# Side-chain substitutions in a nanobody against a DUF3617 protein

The target is a DUF3617 domain-containing protein from the Sphingomonadaceae. Its site combines a helical stretch, neighbouring strands and loops. The binder is a 122-residue nanobody. Every structure and binding outcome here comes from computation rather than experiment.

Target sequence: MKRYATIAAIALAVLAAGCGAKDDKSKDAGTAAGSAARSQEEIRQEAAKLDKPRPGKYRQVSEVKQIDVPGLPSQMADQMKSTLQKSQVNEFCLTSAEAEKGYRDMFHDVGQNRECTYSRFDVDGGKLDAQMECTSKEGGKAVLTLGGTVAEDNSDITVKMDMTGDAQVGGQMKMTVHVNTKRIGDCQG

Starting nanobody: QVQLAESGGGLVQAGGSLRLSCAASGRTSSILSMGWFRQAPGKERDFVAGIIISNGKTYYADSVKGRFTITRDNYKNTLYLQMDSLKPEDTAVYYCKGFVRDDDGYDPYDVWGQGTLVTVSS

The two are predicted to dock like this:
């Protein structure tokens, strides 16, 4: 199974279980660069500023750094964090064809399971700074902040999630996830 | 997916006992922890008791410690809350919650049951 969108997919799969895509609308008070709500084409153009990844085999490690659930005893929250710090490790092959496409389309398909809008999406010198607001079918809301670095053979992204829901989404939760991706060799086969 | 269904609520006199059940179905192997929360009319939903599935450790709100006992039957995938020495202030809708690892394996999420009403009369 191919996971060629894994870097963007990890950041966006946290939002899984949304409904179909909808046209984005501006919600920011307009000022210069990056203050207005981003259209899909603007996001693609900004994402294209990231260096294209090298083709090869990649290892991605995701680690929960912090969980804050108001109303939960701190000792229980610490145990949940300890259990989740058993890192999720994924390995995938990025083909030459996928690598040549770069990142421009990876953020394009955001929101197929949720209604999501980027309020900020900026790339400068390999640094990503993005913020996304999502609403799920169940009526919960999430604000995701993505920040870090993306280089041709590695990336280091922190995802901060502030999830606020109704009874069906499980109330308030804040979580910080660190995603590290490194090229570990050539694809085999 | 994971689905939770509560049962066992009802009317009970102060000092009495009641046992709540929460049946889990679906991808139950993805459940990392479970717990009970309660919401009295006009109040926010408060933590009551919780259990970590991997090691069985239990946690209780101070207000119920020593009176309530949380347990889980792994074969039936059912969470229980034994409530003893009930007080009128325990009156609330009790919700079962599961903390579940997503199918994609990236981040966990909460699943809630529909709730069961417990009324404690004086």
């Amino acid at each position: 199974m191919k996971r060629y969108a894994t870097i963007a997919a990890i950041a966006l799969a946290v939002l899984a279980a949304g409904c179909g895509a909808k046209d984005d609308k501006s919600k920011d008070a307009g000022t210069a660069a990056g203050s207005a709500a981003r259209s899909q084409e603007e996001i693609r153009q900004e994402a294209a500023k990231l260096d294209k990844p090298r083709p090869g085999k990649y290892r991605q490690v995701s680690e929960v750094k912090q969980i804050d659930v108001p109303g939960l005893p701190s000792q229980m929250a610490d145990q949940m964090k300890s259990t989740l710090q058993k890192s999720q490790v994924n390995e995938f092959c990025l083909t030459s064809a996928e690598a040549e496409k770069g990142y421009r389309d990876m953020f394009h398909d955001v929101g197929q399971n949720r209604e999501c809008t980027y309020s900020r999406f900026d790339v400068d010198g390999g640094k990503l700074d993005a913020q996304m607001e999502c609403t799920s079918k169940e009526g919960g809301k999430a604000v995701l902040t993505l920040g870090g670095t993306v280089a041709e053979d590695n990336s280091d992204i922190t995802v901060k999630m502030d999830m606020t829901g109704d009874a069906q989404v499980g109330g308030q939760m804040k979580m910080t996830v660190h995603v590290n991706t490194k090229r570990i060799g050539d694809c085999q086969g | 997916q994971v689905q939770l269904a509560e049962s066992g609520g009802g009317l009970v006199q102060a000092g009495g006992s009641l046992r709540l059940s929460c049946a889990a179905s679906g991808r139950t192997s993805s459940i990392l922890s479970m717990g009970w929360f309660r919401q009295a009319p006009g109040k926010e939903r408060d933590f009551v008791a919780g259990i970590i599935i991997s090691n069985g450790k239990t946690y209780y709100a101070d207000s119920v410690k020593g009176r309530f006992t949380i347990t889980r039957d792994n074969y039936k995938n059912t969470l229980y809350l034994q409530m003893d020495s009930l007080k009128p202030e325990d009156t609330a809708v009790y919700y079962c919650k599961g903390f579940v690892r997503d199918d994609d394996g990236y981040d966990p999420y909460d699943v809630w049951g529909q709730g069961t009403l417990v009324t404690v009369s004086s």

Numbering runs sequentially along each chain, not by an antibody scheme. Substituted residues always belong to the binder, and the residues they touch to the target.

At the outset, binder Leu32 (CDR1), Phe47 (framework), Ile52 and Tyr59 (CDR2) meet the target between Leu72 and Leu84, while CDR3 reaches Met173 and Met175. Each mutant is made from the current lead, initially this starting design.

Mutant 1. Glycine 50, which grazes target Met76 from CDR2, is changed to serine. Relative to the current lead, the predicted interaction is weaker, and the substitution is dropped. No reliable pose emerges, so the cause is uncertain; there may be little room for a hydroxyl beside the methionine.

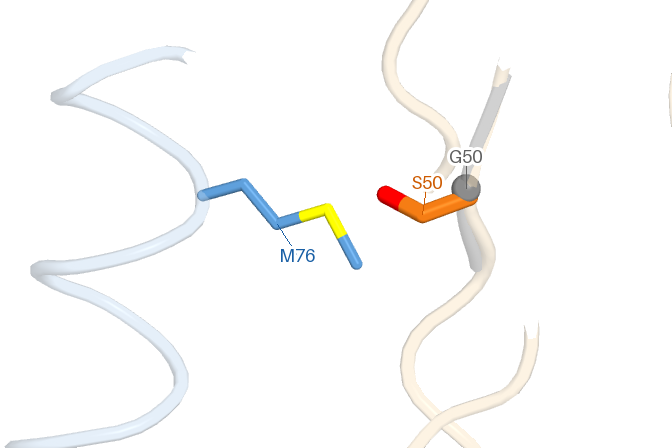
Glycine 50 to serine near target Met76, overlaid on the earlier pose, with the old side chain gray, the new one orange and target residues blue. Here and below, any dashes link polar atoms that lie close in one sampled model; a bond that most other predictions lack is treated as absent in the text.

Mutant 2. Isoleucine 52 to aspartate replaces a CDR2 side chain lying against target Met76 and Gln79. This leaves the modelled hold on the target looser, and the lead stands. The binder finds no dependable placement. Plausibly, a carboxylate is costly to strip of water where a hydrocarbon covered the methionine.

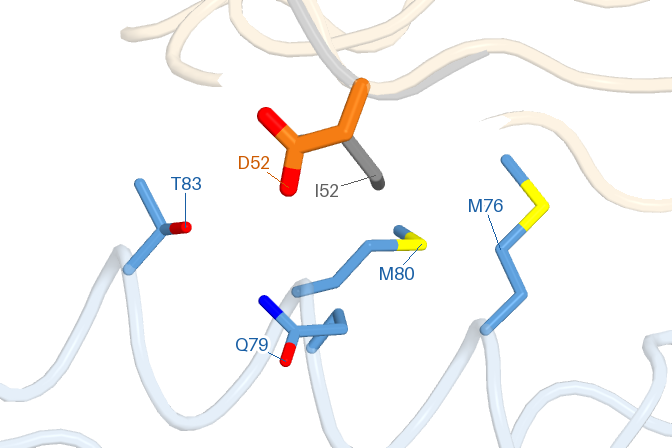
Isoleucine 52 to aspartate, overlaid on the earlier pose, with target Met76, Gln79, Met80 and Thr83.

Mutant 3. Three substitutions come together: asparagine 55 to arginine, tyrosine 59 to lysine and glycine 105 to tyrosine. Asn55 brushes target Gln79, Tyr59 rests on Gln75 and Met76, and the Gly105 backbone hydrogen-bonds to Gln88. The predicted grip loosens, and none is kept. The pose is too uncertain to read. Losing the ring over Met76 could matter, but the three effects cannot be separated.

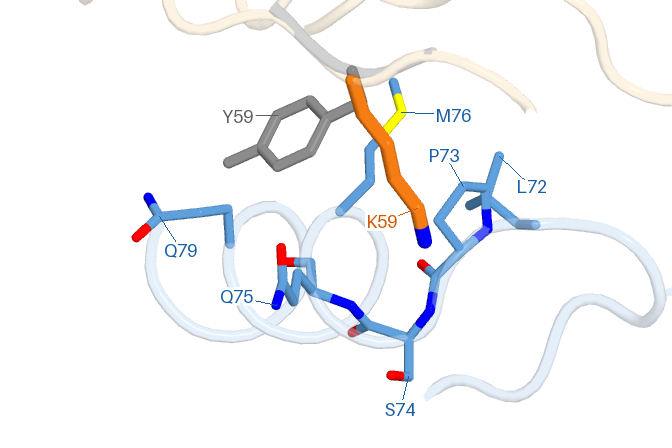
Tyrosine 59 to lysine, overlaid on the earlier pose, near target Gln75, Met76 and Gln79.

Mutant 4. Proline 108, which sits in CDR3 against target Leu84 and Met175, becomes leucine. The expectation from the model is stronger binding, and this becomes the current lead. Leu108 keeps both partners as the pose shifts. Binder Phe37 gains target Leu72 and Val169, and binder Arg45 gains Gln168, while Phe99 leaves Leu84 and Asp107 leaves Val14. Leucine may fit this nonpolar patch better, or removing the proline ring may let the loop settle differently.

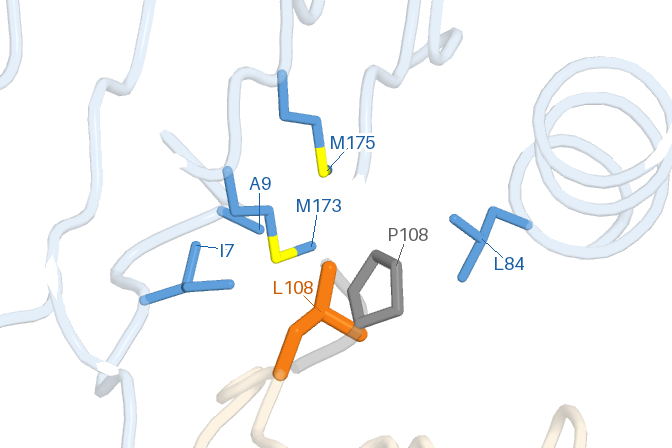
Proline 108 to leucine, with target Leu84, Met173 and Met175.

Mutant 5. Leucine 32 to arginine alters the CDR1 residue that leans on target Leu84. All told, the mutant is predicted to bind more weakly, and it is set aside. Arg32 finds no lasting partner, and the recently gained framework contacts vanish, although binder Phe99 returns to Leu84. A long, charged side chain seems ill suited to this nonpolar face of the helix.

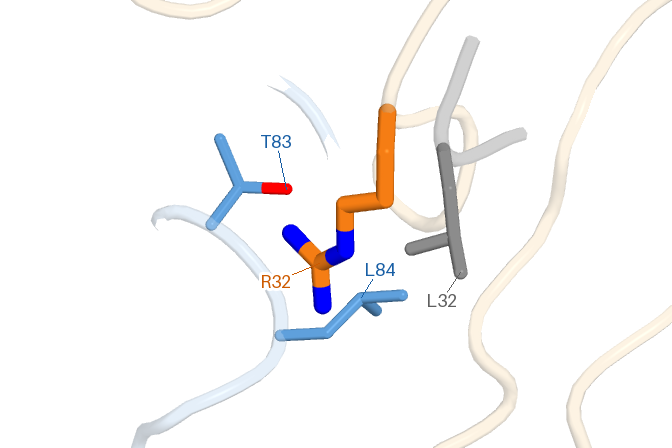
Leucine 32 to arginine beside target Thr83 and Leu84.

Mutant 6. CDR3 receives aspartate 102 to isoleucine, tyrosine 106 to leucine and aspartate 107 to leucine. Asp102 has no stable contact, while Tyr106 touches target Leu12 and Asp107 skims Thr6, Ile7 and Ala8, all near the N-terminus. Against the current lead, the computed interaction is stronger, and all three are carried forward.

In a shifted pose, Leu106 nestles among target Val64, Leu84, Gln88 and Val177, Leu107 meets Arg114, Met161 and Met163, and Ile102 only brushes Arg114. Elsewhere, binder Ser33 gains Met80 and Phe99 gains Val69, while binder Arg101 loses a hydrogen bond to the Leu84 backbone. Burying more nonpolar surface between helix and strands is the likely benefit, though no one substitution can be credited.

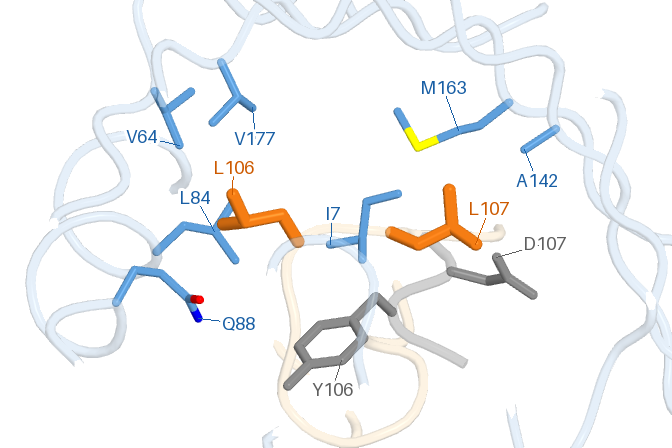
Tyrosine 106 to leucine and aspartate 107 to leucine, with the old binder overlaid on the new pose, near target Val64, Leu84, Met163 and Val177.

Mutant 7. Glycine 105, now without a regular partner, becomes threonine. The predicted hold stays about as it was, and the lead is unchanged. Thr105 touches target Leu15 and Ala16, and binder Leu106 and Leu107 also pick up N-terminal contacts, including a backbone hydrogen bond from Leu106 to Val14. That stretch apparently offers little extra anchorage.

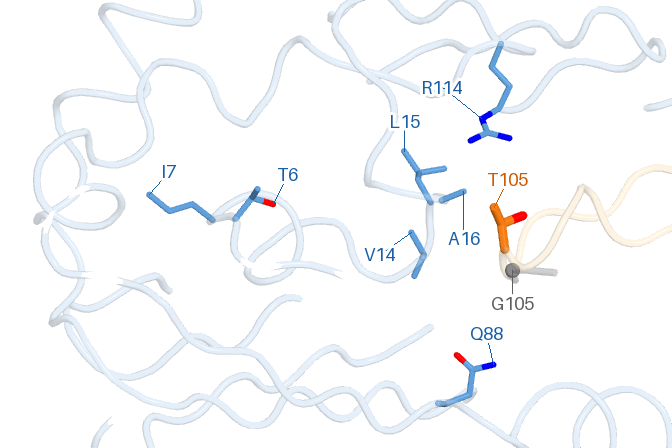
Glycine 105 to threonine, with target Val14, Leu15 and Ala16.

Mutant 8. Tyrosine 59 to asparagine exchanges the ring on target Gln75 and Met76 for a short amide. The modelled grip loosens sharply, and tyrosine stays. No credible pose remains. Since this substitution comes alone, it suggests that the broad aromatic face is an important support on the helix, which would also fit the lysine in mutant 3.

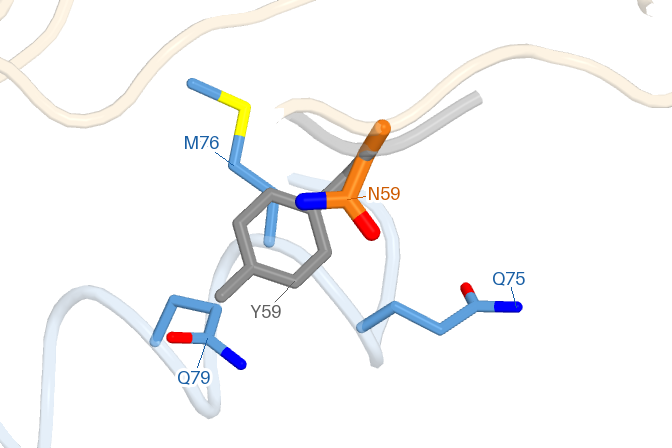
Tyrosine 59 to asparagine, with target Gln75, Met76 and Gln79.

Mutant 9. This combines leucine 32 to glutamine, isoleucine 52 to threonine and leucine 108 to valine. Leu32 now covers target Met80, Thr83 and Leu84; Ile52 covers Met76 and Gln79; Leu108 covers Leu84, Met173 and Met175. The calculation points to weaker binding, so the set is discarded.

Gln32 retains only Met80, and Thr52 scarcely reaches its partners. As the pose moves, Val108 leaves Leu84 and Met175 for Met163, Thr164, Gln172 and a backbone hydrogen bond with Gly165, while keeping Met173. Thinner packing along the helix probably outweighs these gains, but the blame cannot be apportioned.

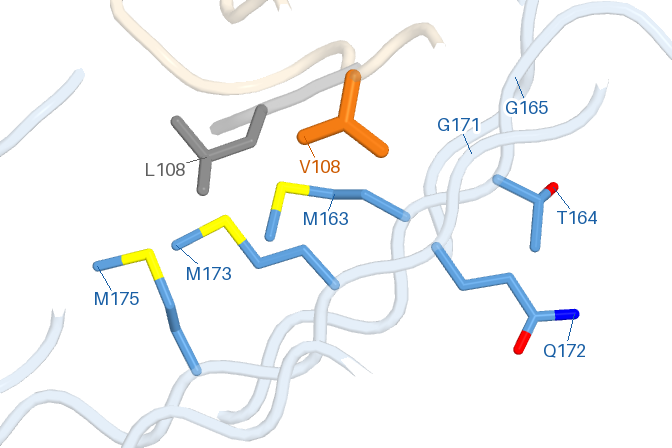
Leucine 108 to valine, with target Met163, Gly165, Met173 and Met175.

Mutant 10. The substitutions are serine 33 to valine, isoleucine 51 to threonine and aspartate 103 to lysine. Ser33 lies on target Met80, Ile51 grazes Met76, and Asp103 hydrogen-bonds to Asn113. Overall, predicted binding is little different, and the lead stands. Val33 and Thr51 keep the old contacts, Lys103 turns to Ala16, and binder Asn55 replaces Lys57 in bonding to target Gln79. These positions may be tolerant, or their effects may cancel.

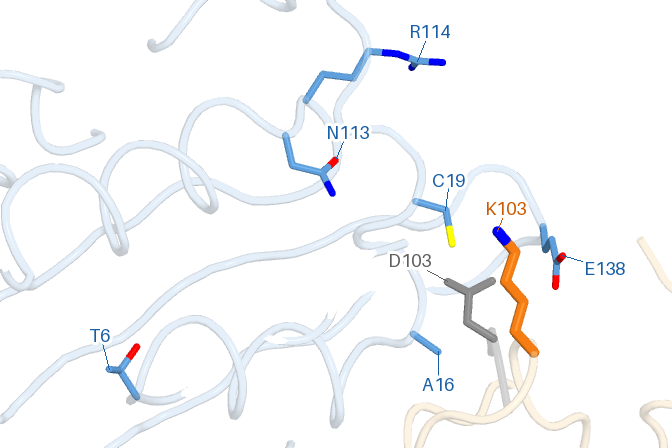
Aspartate 103 to lysine, with target Ala16, Asn113 and Arg114.

Mutant 11. Isoleucine 102, in glancing contact with target Arg114, becomes leucine. Compared with the current lead, the modelled interaction is neither stronger nor weaker, and isoleucine remains. Leu102 touches Gly18 instead, and binder Leu107 trades Met163 for Met175 and Val14. The branching of this peripheral side chain seems to matter little.

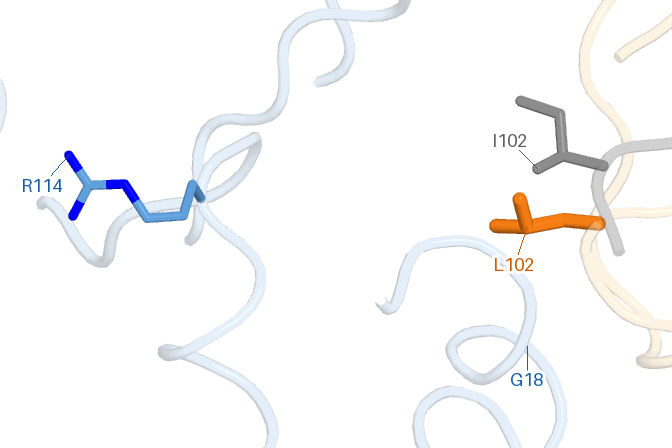
Isoleucine 102 to leucine, with target Gly18 and Arg114.

Mutant 12. Leucine 108 to phenylalanine puts a ring where leucine meets target Leu84, Met173 and Met175. The computed hold is looser, so leucine is retained. Phe108 touches the same residues, but the pose shifts, and binder Ser33 loses Met80, Lys57 its bond to Gln79, and Gln1 its contact with Glu138. The ring may be too bulky to fit without displacing the binder.

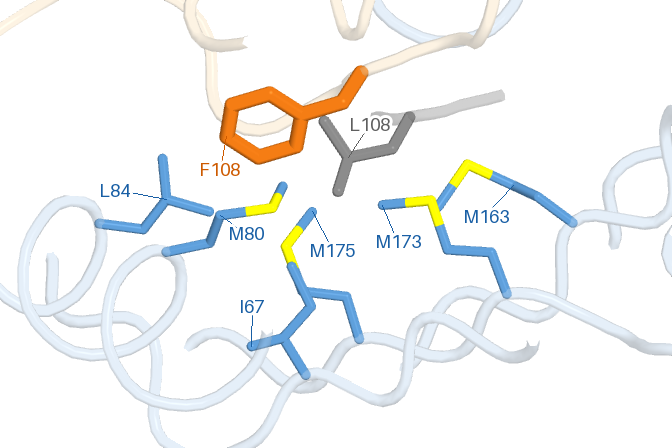
Phenylalanine in place of leucine 108, among target Met80, Leu84, Met173 and Met175.

Mutant 13. Leucine 107, lying on target Arg114, Met161 and Met163, becomes phenylalanine. The predicted grip slackens, and the lead is unchanged. Phe107 exchanges Met163 for Leu144, while binder Ser33 loses Met80 and Trp112 loses Ala167. A rigid ring perhaps adapts to the methionine surface less well than leucine does.

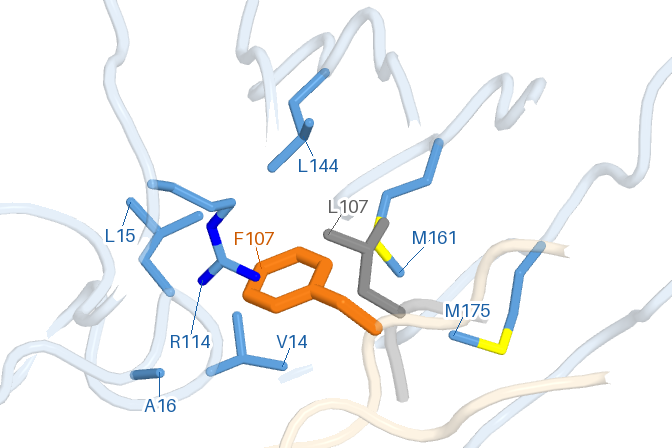
Leucine 107 to phenylalanine, with target Arg114, Leu144 and Met161.

Mutant 14. Aspartate 110 to glutamine changes a CDR3 residue that hydrogen-bonds to the backbone of target Gly165 and rests on Met173. The model suggests that binding strengthens, and the mutant becomes the current lead. Gln110 stays on Met173 but bonds to the backbone of Gly171 and Gln172. With the shift in pose, binder Leu106 adds Ser62 and Leu107 moves from Met163 to Met175. A longer, neutral amide can both donate and accept hydrogen bonds, and is probably easier than a carboxylate to bury beside methionine.

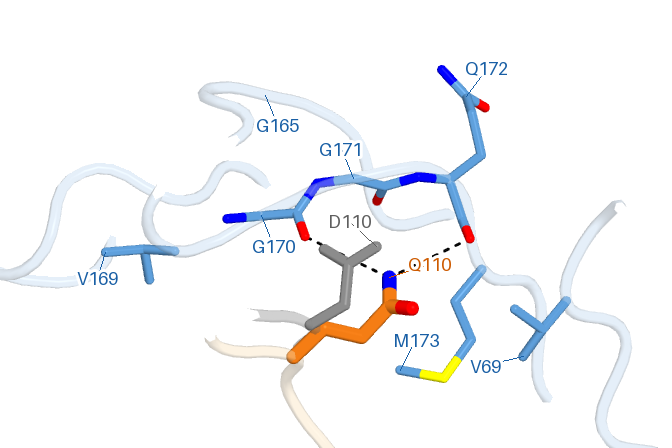
Aspartate 110 to glutamine, with target Gly165, Gly171, Gln172 and Met173.

Mutant 15. Serine 54, which just reaches target Thr83 from CDR2, becomes aspartate. On balance, the mutant is predicted to bind much as before, and it is not adopted. Asp54 packs against Thr83 and forms a salt bridge with Lys86. At the edge of a site, such a pairing may only repay the cost of displacing water.

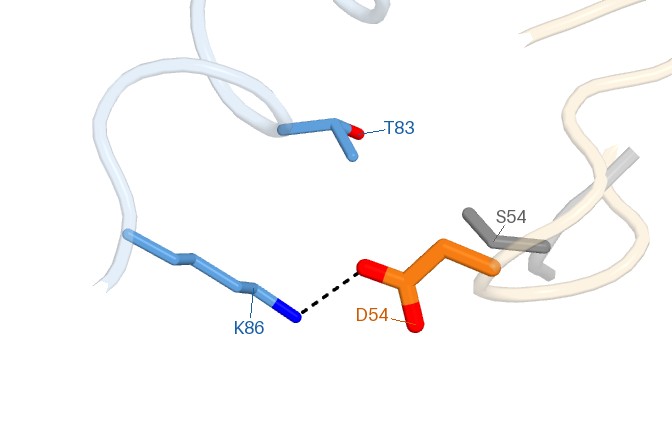
Serine 54 to aspartate, with target Thr83 and Lys86.

Mutant 16. Leucine 32 to valine accompanies aspartate 103 to glutamate and tyrosine 109 to glutamate. Leu32 covers target Met80, Thr83 and Leu84; Asp103 now touches Gln112 and forms a salt bridge with Arg114; Tyr109 lies on Met163. Relative to the current lead, the predicted interaction is about equal, and none is kept. Val32 loses Leu84, Glu103 moves to Ala16, and Glu109 merely brushes Arg114. New hydrogen bonds, from binder Gln39 and Arg45 to the target Gln168 backbone and from binder Ser54 to Thr83, may compensate.

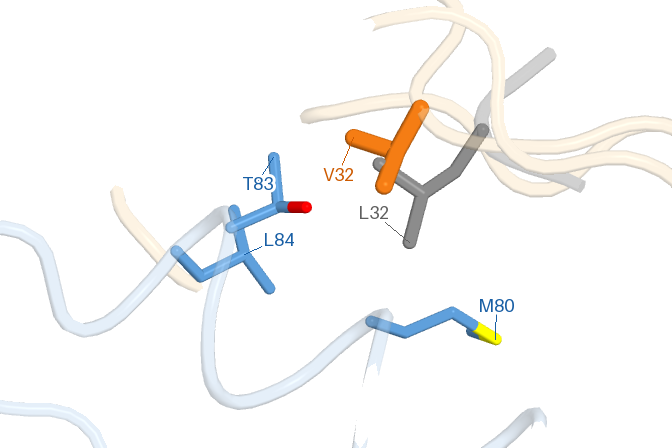
Leucine 32 to valine, with target Met80, Thr83 and Leu84.

The best design overall is mutant 14, which carries Ile102, Leu106, Leu107, Leu108 and Gln110, all in CDR3. It is predicted to bind far more strongly than the starting nanobody, although confidence in its modelled interface is only moderate.

Final nanobody: QVQLAESGGGLVQAGGSLRLSCAASGRTSSILSMGWFRQAPGKERDFVAGIIISNGKTYYADSVKGRFTITRDNYKNTLYLQMDSLKPEDTAVYYCKGFVRIDDGLLLYQVWGQGTLVTVSS

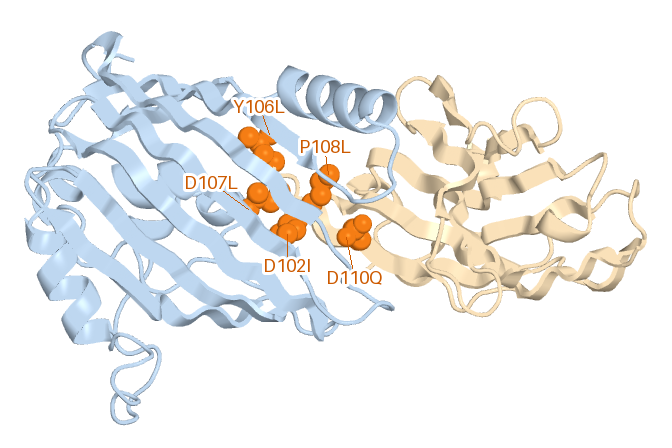
The whole final complex, with the target pale blue, the binder pale orange and side chains that differ from the start as orange spheres.

The predictions favor a binder that covers this target's methionine-rich surface with well-fitted nonpolar side chains. Along the target helix and the loop before it, that means aromatic Tyr59 and aliphatic Ile52 over Met76, with Leu32 over Met80 and Leu84; Phe47 and Phe99 add contacts that were never varied. Between helix and strands, leucines at binder positions 106 to 108 reach target Val64, Leu84, Met161, Met173, Met175 and Val177. At binder position 110, a neutral amide that meets the target's loop backbone is preferred to aspartate.

The predictions argue against arginine at binder position 32, serine at 50, aspartate at 52, a small polar residue at 59, and phenylalanine at 107 or 108. An added salt bridge to target Lys86 and extra contacts with the target's N-terminal stretch bring no clear predicted gain.